# Nanobody mutations against a DUF4258 domain-containing protein

The target is a DUF4258 domain-containing protein from Candidatus Levybacteria.

Target sequence: MVSSSIVWTNHALLRLRARKLSRQIVEEAVLAPDKTLVNKKGSTEYHKIVKNQTIVAVVKKNEKGEGVVVSAWCNPPNPGTRDFRQKKRYYQMQNASFAKKLWLTFLDQIGL

Starting nanobody, numbered sequentially along the chain: QVQLQESGGGLVMTGGSLRLSCAVSGRIDSLYAVAWFRQAPGKEREFVSGMLVAVNIKYSADSVKDRFTISRDKTKNTVYLQMNSLKPEDTAVYYCAATTKDFQRYGFSPSEYDYWGQGTQVTVSS

A model of the two together, with the target as the first chain:
């Protein structure tokens, strides 16, 4: 059993809920990643494969020097989220006929 | 090449405190993680507390999380383990460990750490 000093912002927690991600799985990605990267902004990205998804957590130090999760997501996105709907629509548009593209564009405009 | 040297062990009464030090010969900020492990006679080496250096995230075994705190001092290039409310079951040789590489699995496994100190004895008496 292991406990951690990971800090969460309210913004990151709200985004996590919207993406249907648990705090626990993101903390597991930070503490036991499959891959670690430093992105262009100098933040550390922790990547962990869980089943058929990659969980990504972005961590940076705050002014107190504490490690803060500032963003987290999964790829592919979870069903029932905005990210999932946007990715599904993107692939539909790649292979769509002109008439179907018009229909898909209409659905986007009414929130479907 | 990273070399680690522990100090600060000794004999202490139950309920007492000790601070262990681990002097790092290389740059501490070039390490991926640092950790403390301990080994009691007849037992396997066990994880105590660790830190992901770049992001200053600490992680500790639940048995010590309320009593032990890992920290570092960049200017002294030293890692510390503050041990409070010591119990006889904390009696062990304490080892400082470090790695420059990402973990392959878990940061609480000794196999993830490439560099080790010689250990310092902590004895907690009744």
């Amino acid at each position: 059993m292991v406990s951690s000093s990971i800090v969460w912002t309210n913004h990151a927690l709200l985004r996590l809920r919207a993406r249907k991600l648990s705090r626990q799985i993101v903390e597991e990605a930070v503490l036991a990643p499959d891959k670690t990267l430093v992105n262009k902004k100098g933040s550390t990205e922790y990547h962990k494969i869980v089943k058929n998804q990659t969980i990504v957590a972005v961590v940076k130090k705050n002014e107190k020097g504490e490690g803060v999760v500032v963003s987290a997501w999964c790829n592919p996105p979870n069903p029932g989220t905005r990210d999932f709907r946007q990715k599904k629509r993107y692939y539909q548009m790649q292979n769509a006929s002109f008439a179907k593209k018009l229909w898909l564009t209409f659905l986007d405009q009414i929130g479907l | 090449q990273v070399q680690l040297q522990e100090s600060g062990g000794g004999l202490v009464m139950t309920g007492g405190s000790l601070r262990l030090s681990c002097a790092v010969s290389g740059r501490i900020d070039s390490l991926y993680a640092v950790a403390w492990f301990r080994q009691a006679p007849g037992k396997e080496r066990e994880f105590v507390s660790g830190m992901l250096v770049a992001v200053n995230i600490k992680y500790s075994a639940d048995s010590v999380k309320d009593r032990f705190t890992i920290s570092r001092d960049k200017t002294k290039n030293t890692v510390y383990l503050q041990m409070n409310s010591l119990k006889p079951e904390d009696t062990a040789v304490y080892y400082c460990a470090a790695t420059t590489k990402d973990f392959q699995r878990y940061g609480f496994s000794p196999s993830e750490y490439d560099y080790w100190g010689q250990g310092t004895q902590v004895t907690v008496s009744s």

All structures and binding outcomes here are computed predictions, with no measured affinities behind them.

## Step 1: I57L

What happens when leucine replaces Ile57 in the nanobody's CDR2?

Prediction: I57L scores below the parent, here the starting design, and is dropped. Ile57 packs against target Ile6 and Gly67, whereas the leucine variant has no reliable binding pose. Both residues are hydrophobic and equal in size, so branching may matter.

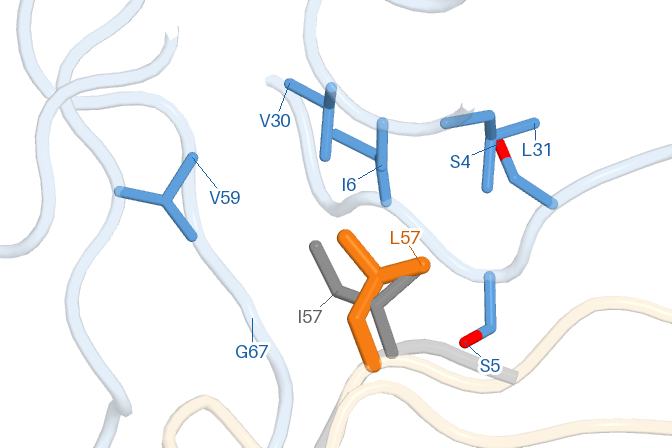
I57L near target Ile6 and Gly67, with the old side chain gray, the new one orange and target residues blue. Throughout, dashed lines are the polar contacts of just the one model drawn; the description keeps to bonds found in a majority of the models.

## Step 2: V55I

How does V55I, which adds one carbon in CDR2, affect binding?

Prediction: Binding is reduced, and valine stays. Val55 nestles against target Thr44, Tyr46 and Val59 and forms a backbone hydrogen bond with Gly67. The isoleucine variant cannot be placed confidently, perhaps because space is tight.

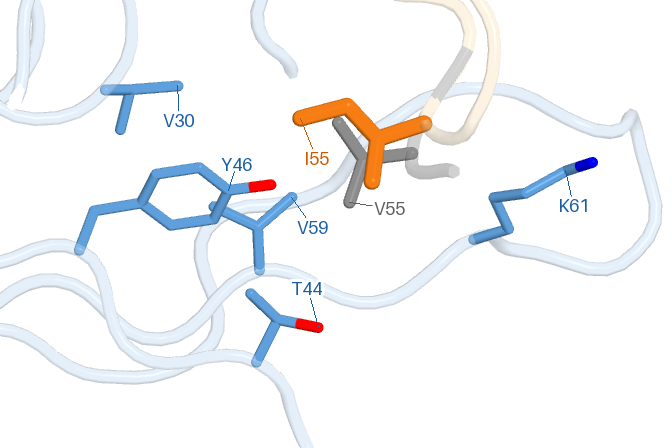
V55I beside target Thr44, Tyr46 and Val59.

## Step 3: K58L

What follows from exchanging the charged Lys58 of CDR2 for leucine?

Prediction: K58L strengthens binding and joins the parent. Lysine hydrogen-bonds to target Ser5 through its backbone alone. Leucine keeps that bonding and also packs against Ser5, while nanobody Tyr59 gains contact with target Ser4. The extra packing probably accounts for the gain.

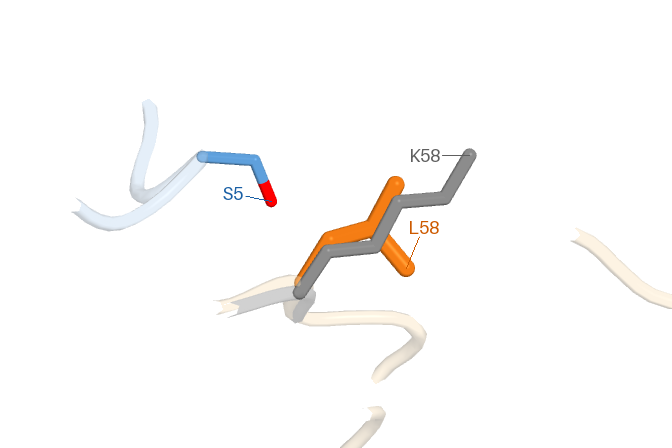
K58L next to target Ser5.

## Step 4: Q104L

How does leucine compare with Gln104 in CDR3?

Prediction: Q104L scores far above the parent and is kept. Glutamine has no consistent target contact, but Leu104 forms a backbone hydrogen bond with target Pro33.

Nearby, nanobody Asp102 switches from side-chain to backbone hydrogen bonding with target Thr36, Phe103 meets target Asp34, and Tyr106 leaves target Ala32. Leucine seems to favor a loop shape that lies along this target strand.

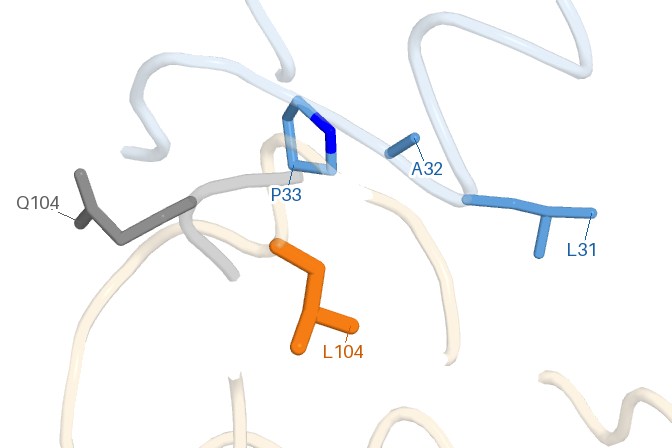
Q104L near target Leu31, Ala32 and Pro33.

## Step 5: L104S

What does a small polar serine do at the same position?

Prediction: With L104S, binding is greatly reduced, so leucine remains. The bond to target Pro33 disappears, and nanobody Asp102, Phe103 and Tyr106 revert to their earlier contacts. Serine and glutamine have the same backbone groups as leucine, which suggests that the hydrophobic side chain helps position the loop.

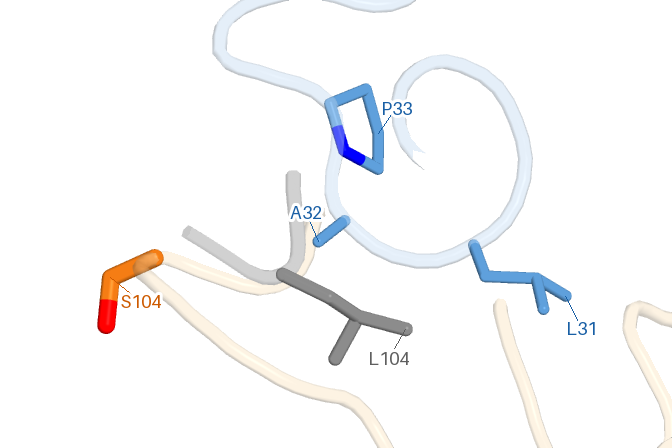
L104S near target Leu31, Ala32 and Pro33.

## Step 6: Y32Q

What is the effect of replacing the aromatic Tyr32 of CDR1 with glutamine?

Prediction: Binding is improved, and Y32Q is carried forward. Both residues pack against target Thr36 and hydrogen-bond to it, so the local contacts do not explain the difference. Nanobody Leu104 now also packs against target Pro33, possibly because the slimmer glutamine lets CDR3 settle.

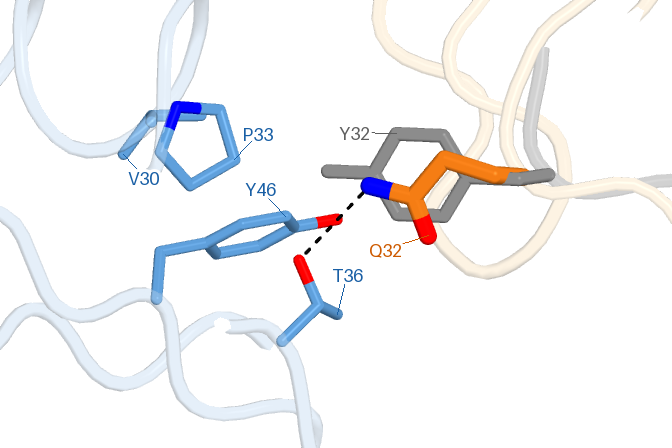
Y32Q with target Val30, Pro33, Thr36 and Tyr46.

## Step 7: F103L

How does the design respond to leucine in place of Phe103 in CDR3?

Prediction: F103L sharply weakens binding and is discarded. Phe103 rests against target Asp34, while the variant's binding mode is uncertain. The broad, flat ring may offer support that leucine cannot.

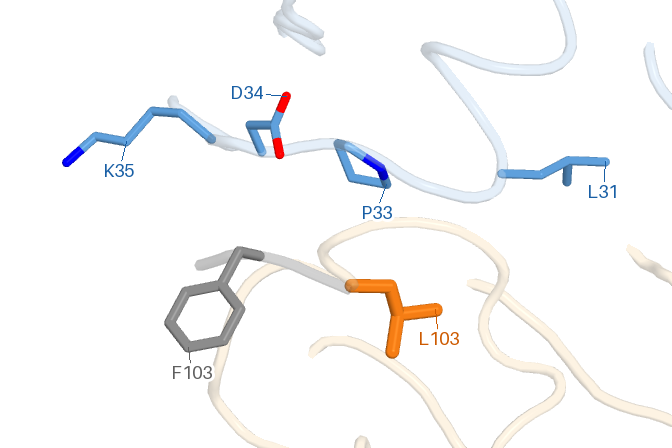
F103L overlaid on the parent's pose, near target Pro33, Asp34 and Lys35.

## Step 8: R105Y

What happens when tyrosine takes over from Arg105 in CDR3?

Prediction: R105Y scores far below the parent, which keeps its arginine. Arg105 packs against target Asp34 and forms a salt bridge with it. Neutral tyrosine cannot supply that charge pairing, a likely reason why no dependable pose emerges.

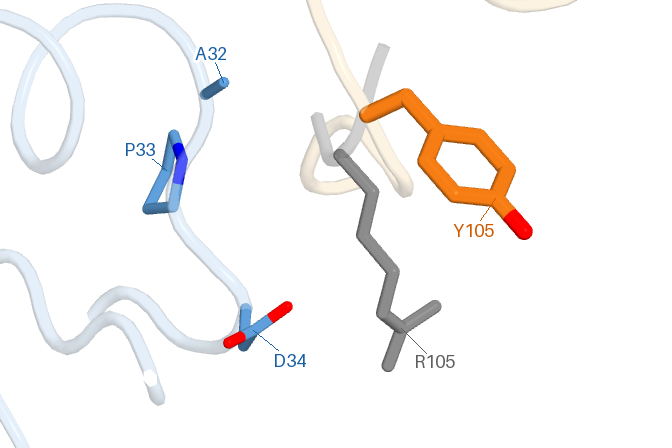
R105Y near target Ala32, Pro33 and Asp34.

## Step 9: D102F

How does phenylalanine compare with the acidic Asp102 of CDR3?

Prediction: Binding falls steeply with D102F, and aspartate stays. Asp102 forms a salt bridge with target Lys35 and hydrogen-bonds to Thr36 through its backbone, whereas phenylalanine only grazes Thr36. Nanobody Gln32 also loses target Thr36, and Val55 loses target Thr44. Replacing the charge with a bulky ring apparently unsettles neighboring loops too.

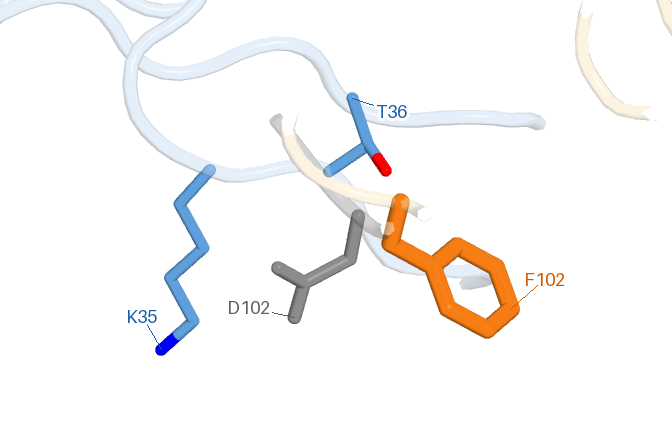
D102F beside target Lys35 and Thr36.

## Step 10: G107A

What does adding a methyl group at Gly107 in CDR3 do?

Prediction: G107A weakens binding substantially and is not kept. Glycine lightly touches target Leu31 and Ala32, and alanine brushes only Leu31. Packing is lost between nanobody Gln32 and target Thr36, and between Arg105 and target Asp34. The loop may depend on glycine's backbone freedom.

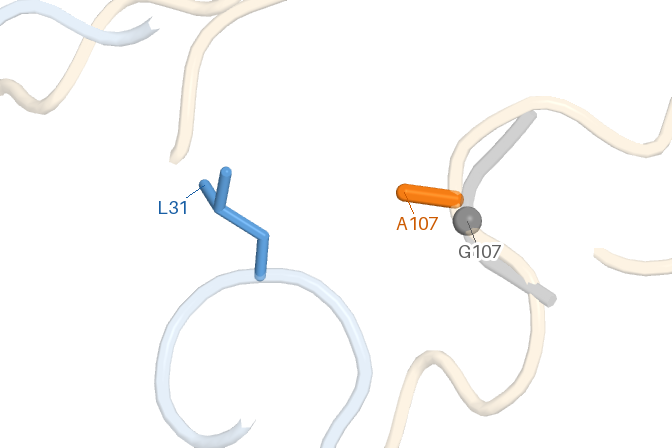
G107A next to target Leu31.

## Step 11: V55L

How does leucine fare at position 55 of CDR2?

Prediction: V55L scores well below the parent, so valine is retained. Its packing against target Thr44, Tyr46 and Val59 gives way to an uncertain pose. Isoleucine and leucine branch differently but both exceed valine in size, which points to limited room.

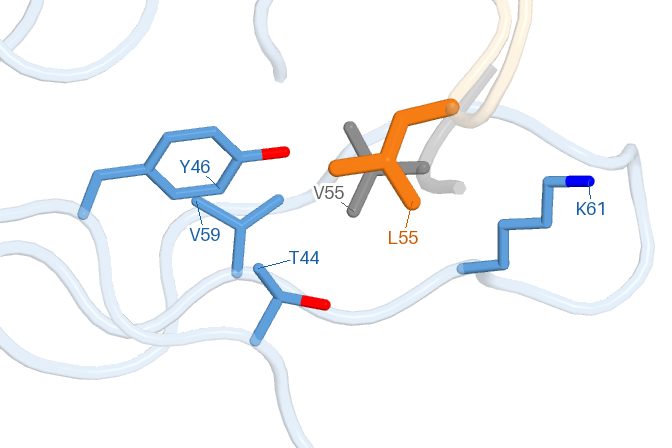
V55L among target Thr44, Tyr46, Val59 and Lys61.

## Step 12: Y59D

What results from putting aspartate in place of Tyr59 in CDR2?

Prediction: Binding is much reduced, and Y59D is set aside. Tyr59 spans target Val2, Ser4 and Leu31, while the variant has no trustworthy pose. A short, charged side chain is probably a poor match for this largely nonpolar patch.

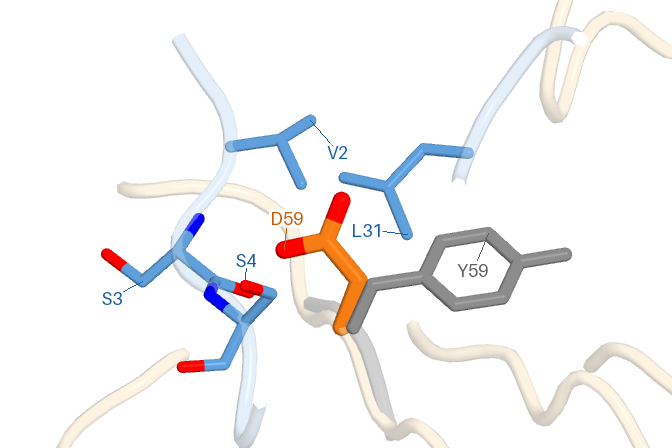
Y59D overlaid on the parent's pose, near target Val2, Ser4 and Leu31.

## Step 13: A54E

What happens when Ala54 in CDR2 becomes glutamate?

Prediction: A54E greatly weakens binding, and alanine stays. Ala54 makes only glancing contact with target Thr44 and Lys61. Glutamate could in principle pair with that lysine, yet the variant cannot be positioned reliably. Its bulk or charge may be hard to accommodate.

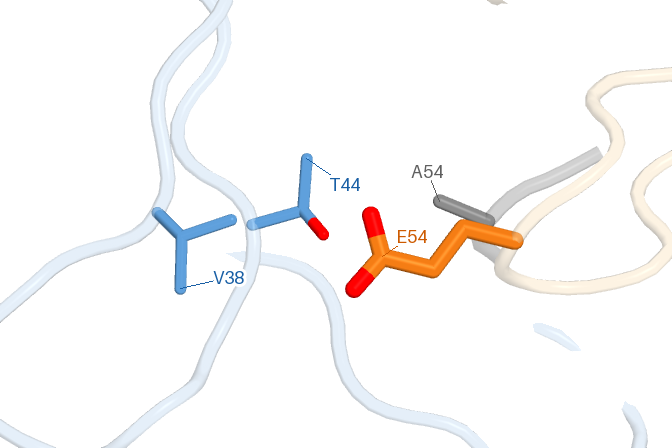
A54E overlaid on the parent's pose, near target Val38 and Thr44.

## Step 14: L52A

What is the effect of trimming Leu52 in CDR2 to alanine?

Prediction: L52A lands far below the parent and is dropped. Leu52 packs against target Val30 and Tyr46, and the modelled complex becomes uncertain without it. Alanine is presumably too short to fill this hydrophobic space.

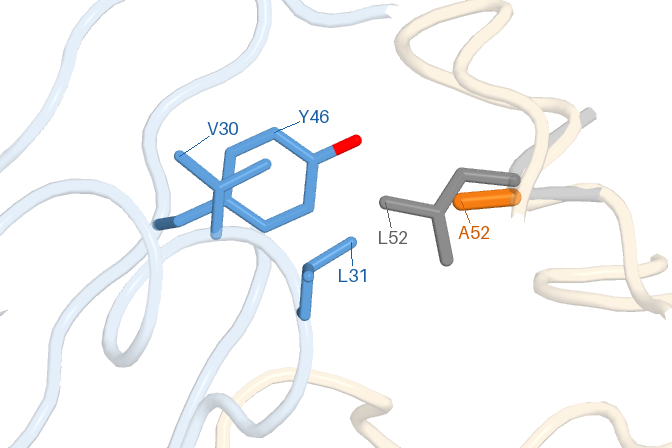
L52A overlaid on the parent's pose, near target Val30, Leu31 and Tyr46.

## Step 15: F108Q

How does glutamine compare with Phe108 in CDR3?

Prediction: Binding is markedly reduced, so F108Q is not adopted. Both side chains contact target Val2, and in the variant, framework Phe47 of the nanobody reaches it too. However, nanobody Gln32 and Arg105 stop packing against target Thr36 and Asp34, respectively. The ring may suit valine better and also steady CDR3.

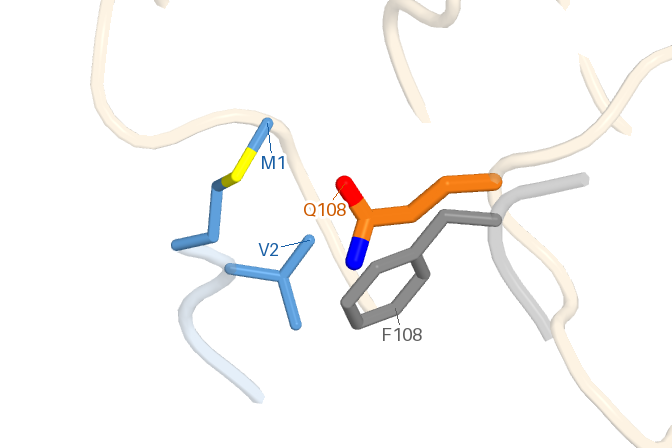
F108Q beside target Met1 and Val2.

## Step 16: I57F

What does an aromatic ring do at position 57 of CDR2?

Prediction: I57F scores far below the parent, and isoleucine remains. Its fit against target Ile6 and Gly67 is replaced by a doubtful pose. Together with I57L, this suggests that the site selects for isoleucine's shape as well as its hydrophobicity.

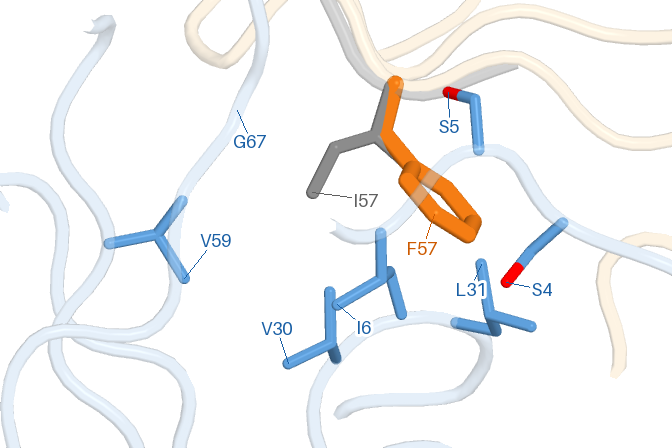
I57F overlaid on the parent's pose, near target Ile6, Val59 and Gly67.

## Step 17: Y59N

How does neutral asparagine fare in place of nanobody Tyr59?

Prediction: Y59N weakens binding considerably and is discarded. Asparagine keeps contact with target Ser4 and Leu31 but misses Val2. Nanobody Phe108 picks up target Leu31, while framework Asp62 loses its hydrogen bond to the backbone of target Ser3. Since aspartate also scores poorly, losing the ring probably matters regardless of charge.

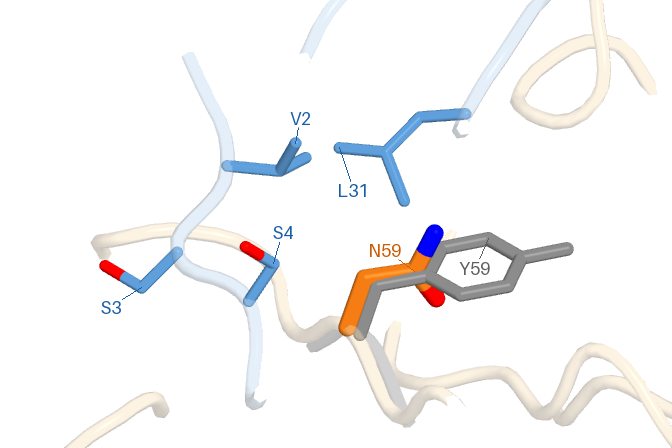
Y59N with target Val2, Ser3, Ser4 and Leu31.

## Step 18: G107W

What happens when tryptophan replaces Gly107 in CDR3?

Prediction: Binding is greatly reduced with G107W, and glycine stays. Where glycine makes only faint contact, tryptophan packs against target Val2, Leu31 and Ala32 and hydrogen-bonds to Leu31's backbone. Yet nanobody Arg105 stops packing against target Asp34, as it does with G107A. Preserving the loop's shape seems to outweigh the added contact.

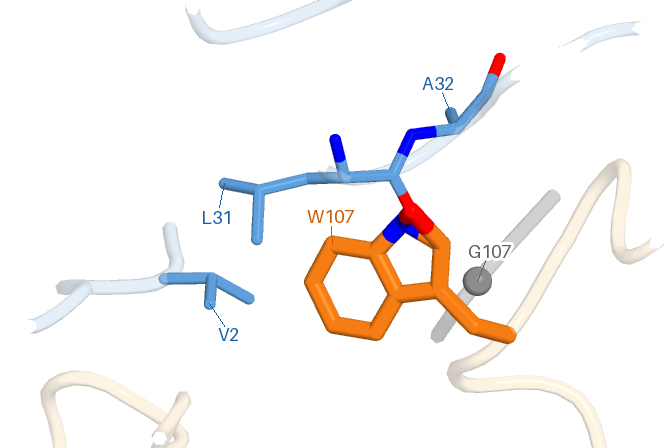
G107W against target Val2, Leu31 and Ala32.

## The final design: Y32Q/K58L/Q104L

The best design carries Y32Q/K58L/Q104L. It scores far above the starting nanobody, and its interface is predicted with confidence.

Final sequence: QVQLQESGGGLVMTGGSLRLSCAVSGRIDSLQAVAWFRQAPGKEREFVSGMLVAVNILYSADSVKDRFTISRDKTKNTVYLQMNSLKPEDTAVYYCAATTKDFLRYGFSPSEYDYWGQGTQVTVSS

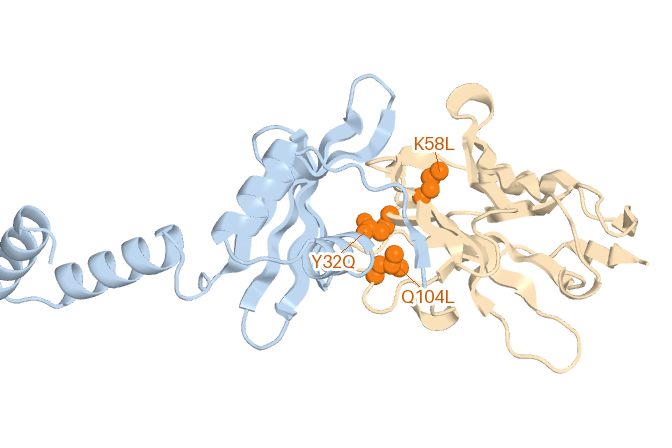
The final complex, with the target pale blue, the nanobody pale orange and the mutated side chains as orange spheres.

## What this target wants from a binder

In CDR2, the predictions favor closely fitted hydrophobic side chains: Leu52 against target Val30 and Tyr46, Val55 against target Thr44, Tyr46 and Val59, and Ile57 against target Ile6 and Gly67. Leu58 adds packing to its backbone bonding with target Ser5, and aromatic Tyr59 covers target Val2, Ser4 and Leu31. Framework Ser60, Asp62 and Lys65 hydrogen-bond to the target's N-terminal segment, though their importance is untested.

In CDR3, the predictions favor complementary charges, with Asp102 facing target Lys35 and Arg105 facing target Asp34. They also favor hydrophobic Leu104 at target Pro33, phenylalanine at nanobody positions 103 and 108, and glycine at 107. In CDR1, glutamine is preferred to tyrosine beside target Thr36.

The changes to avoid in the nanobody, by these predictions, are enlarging Ala54, Val55 or Gly107, reshaping Ile57, shrinking Leu52 or Phe103, removing either salt bridge, and placing short polar side chains at 59, 104 or 108.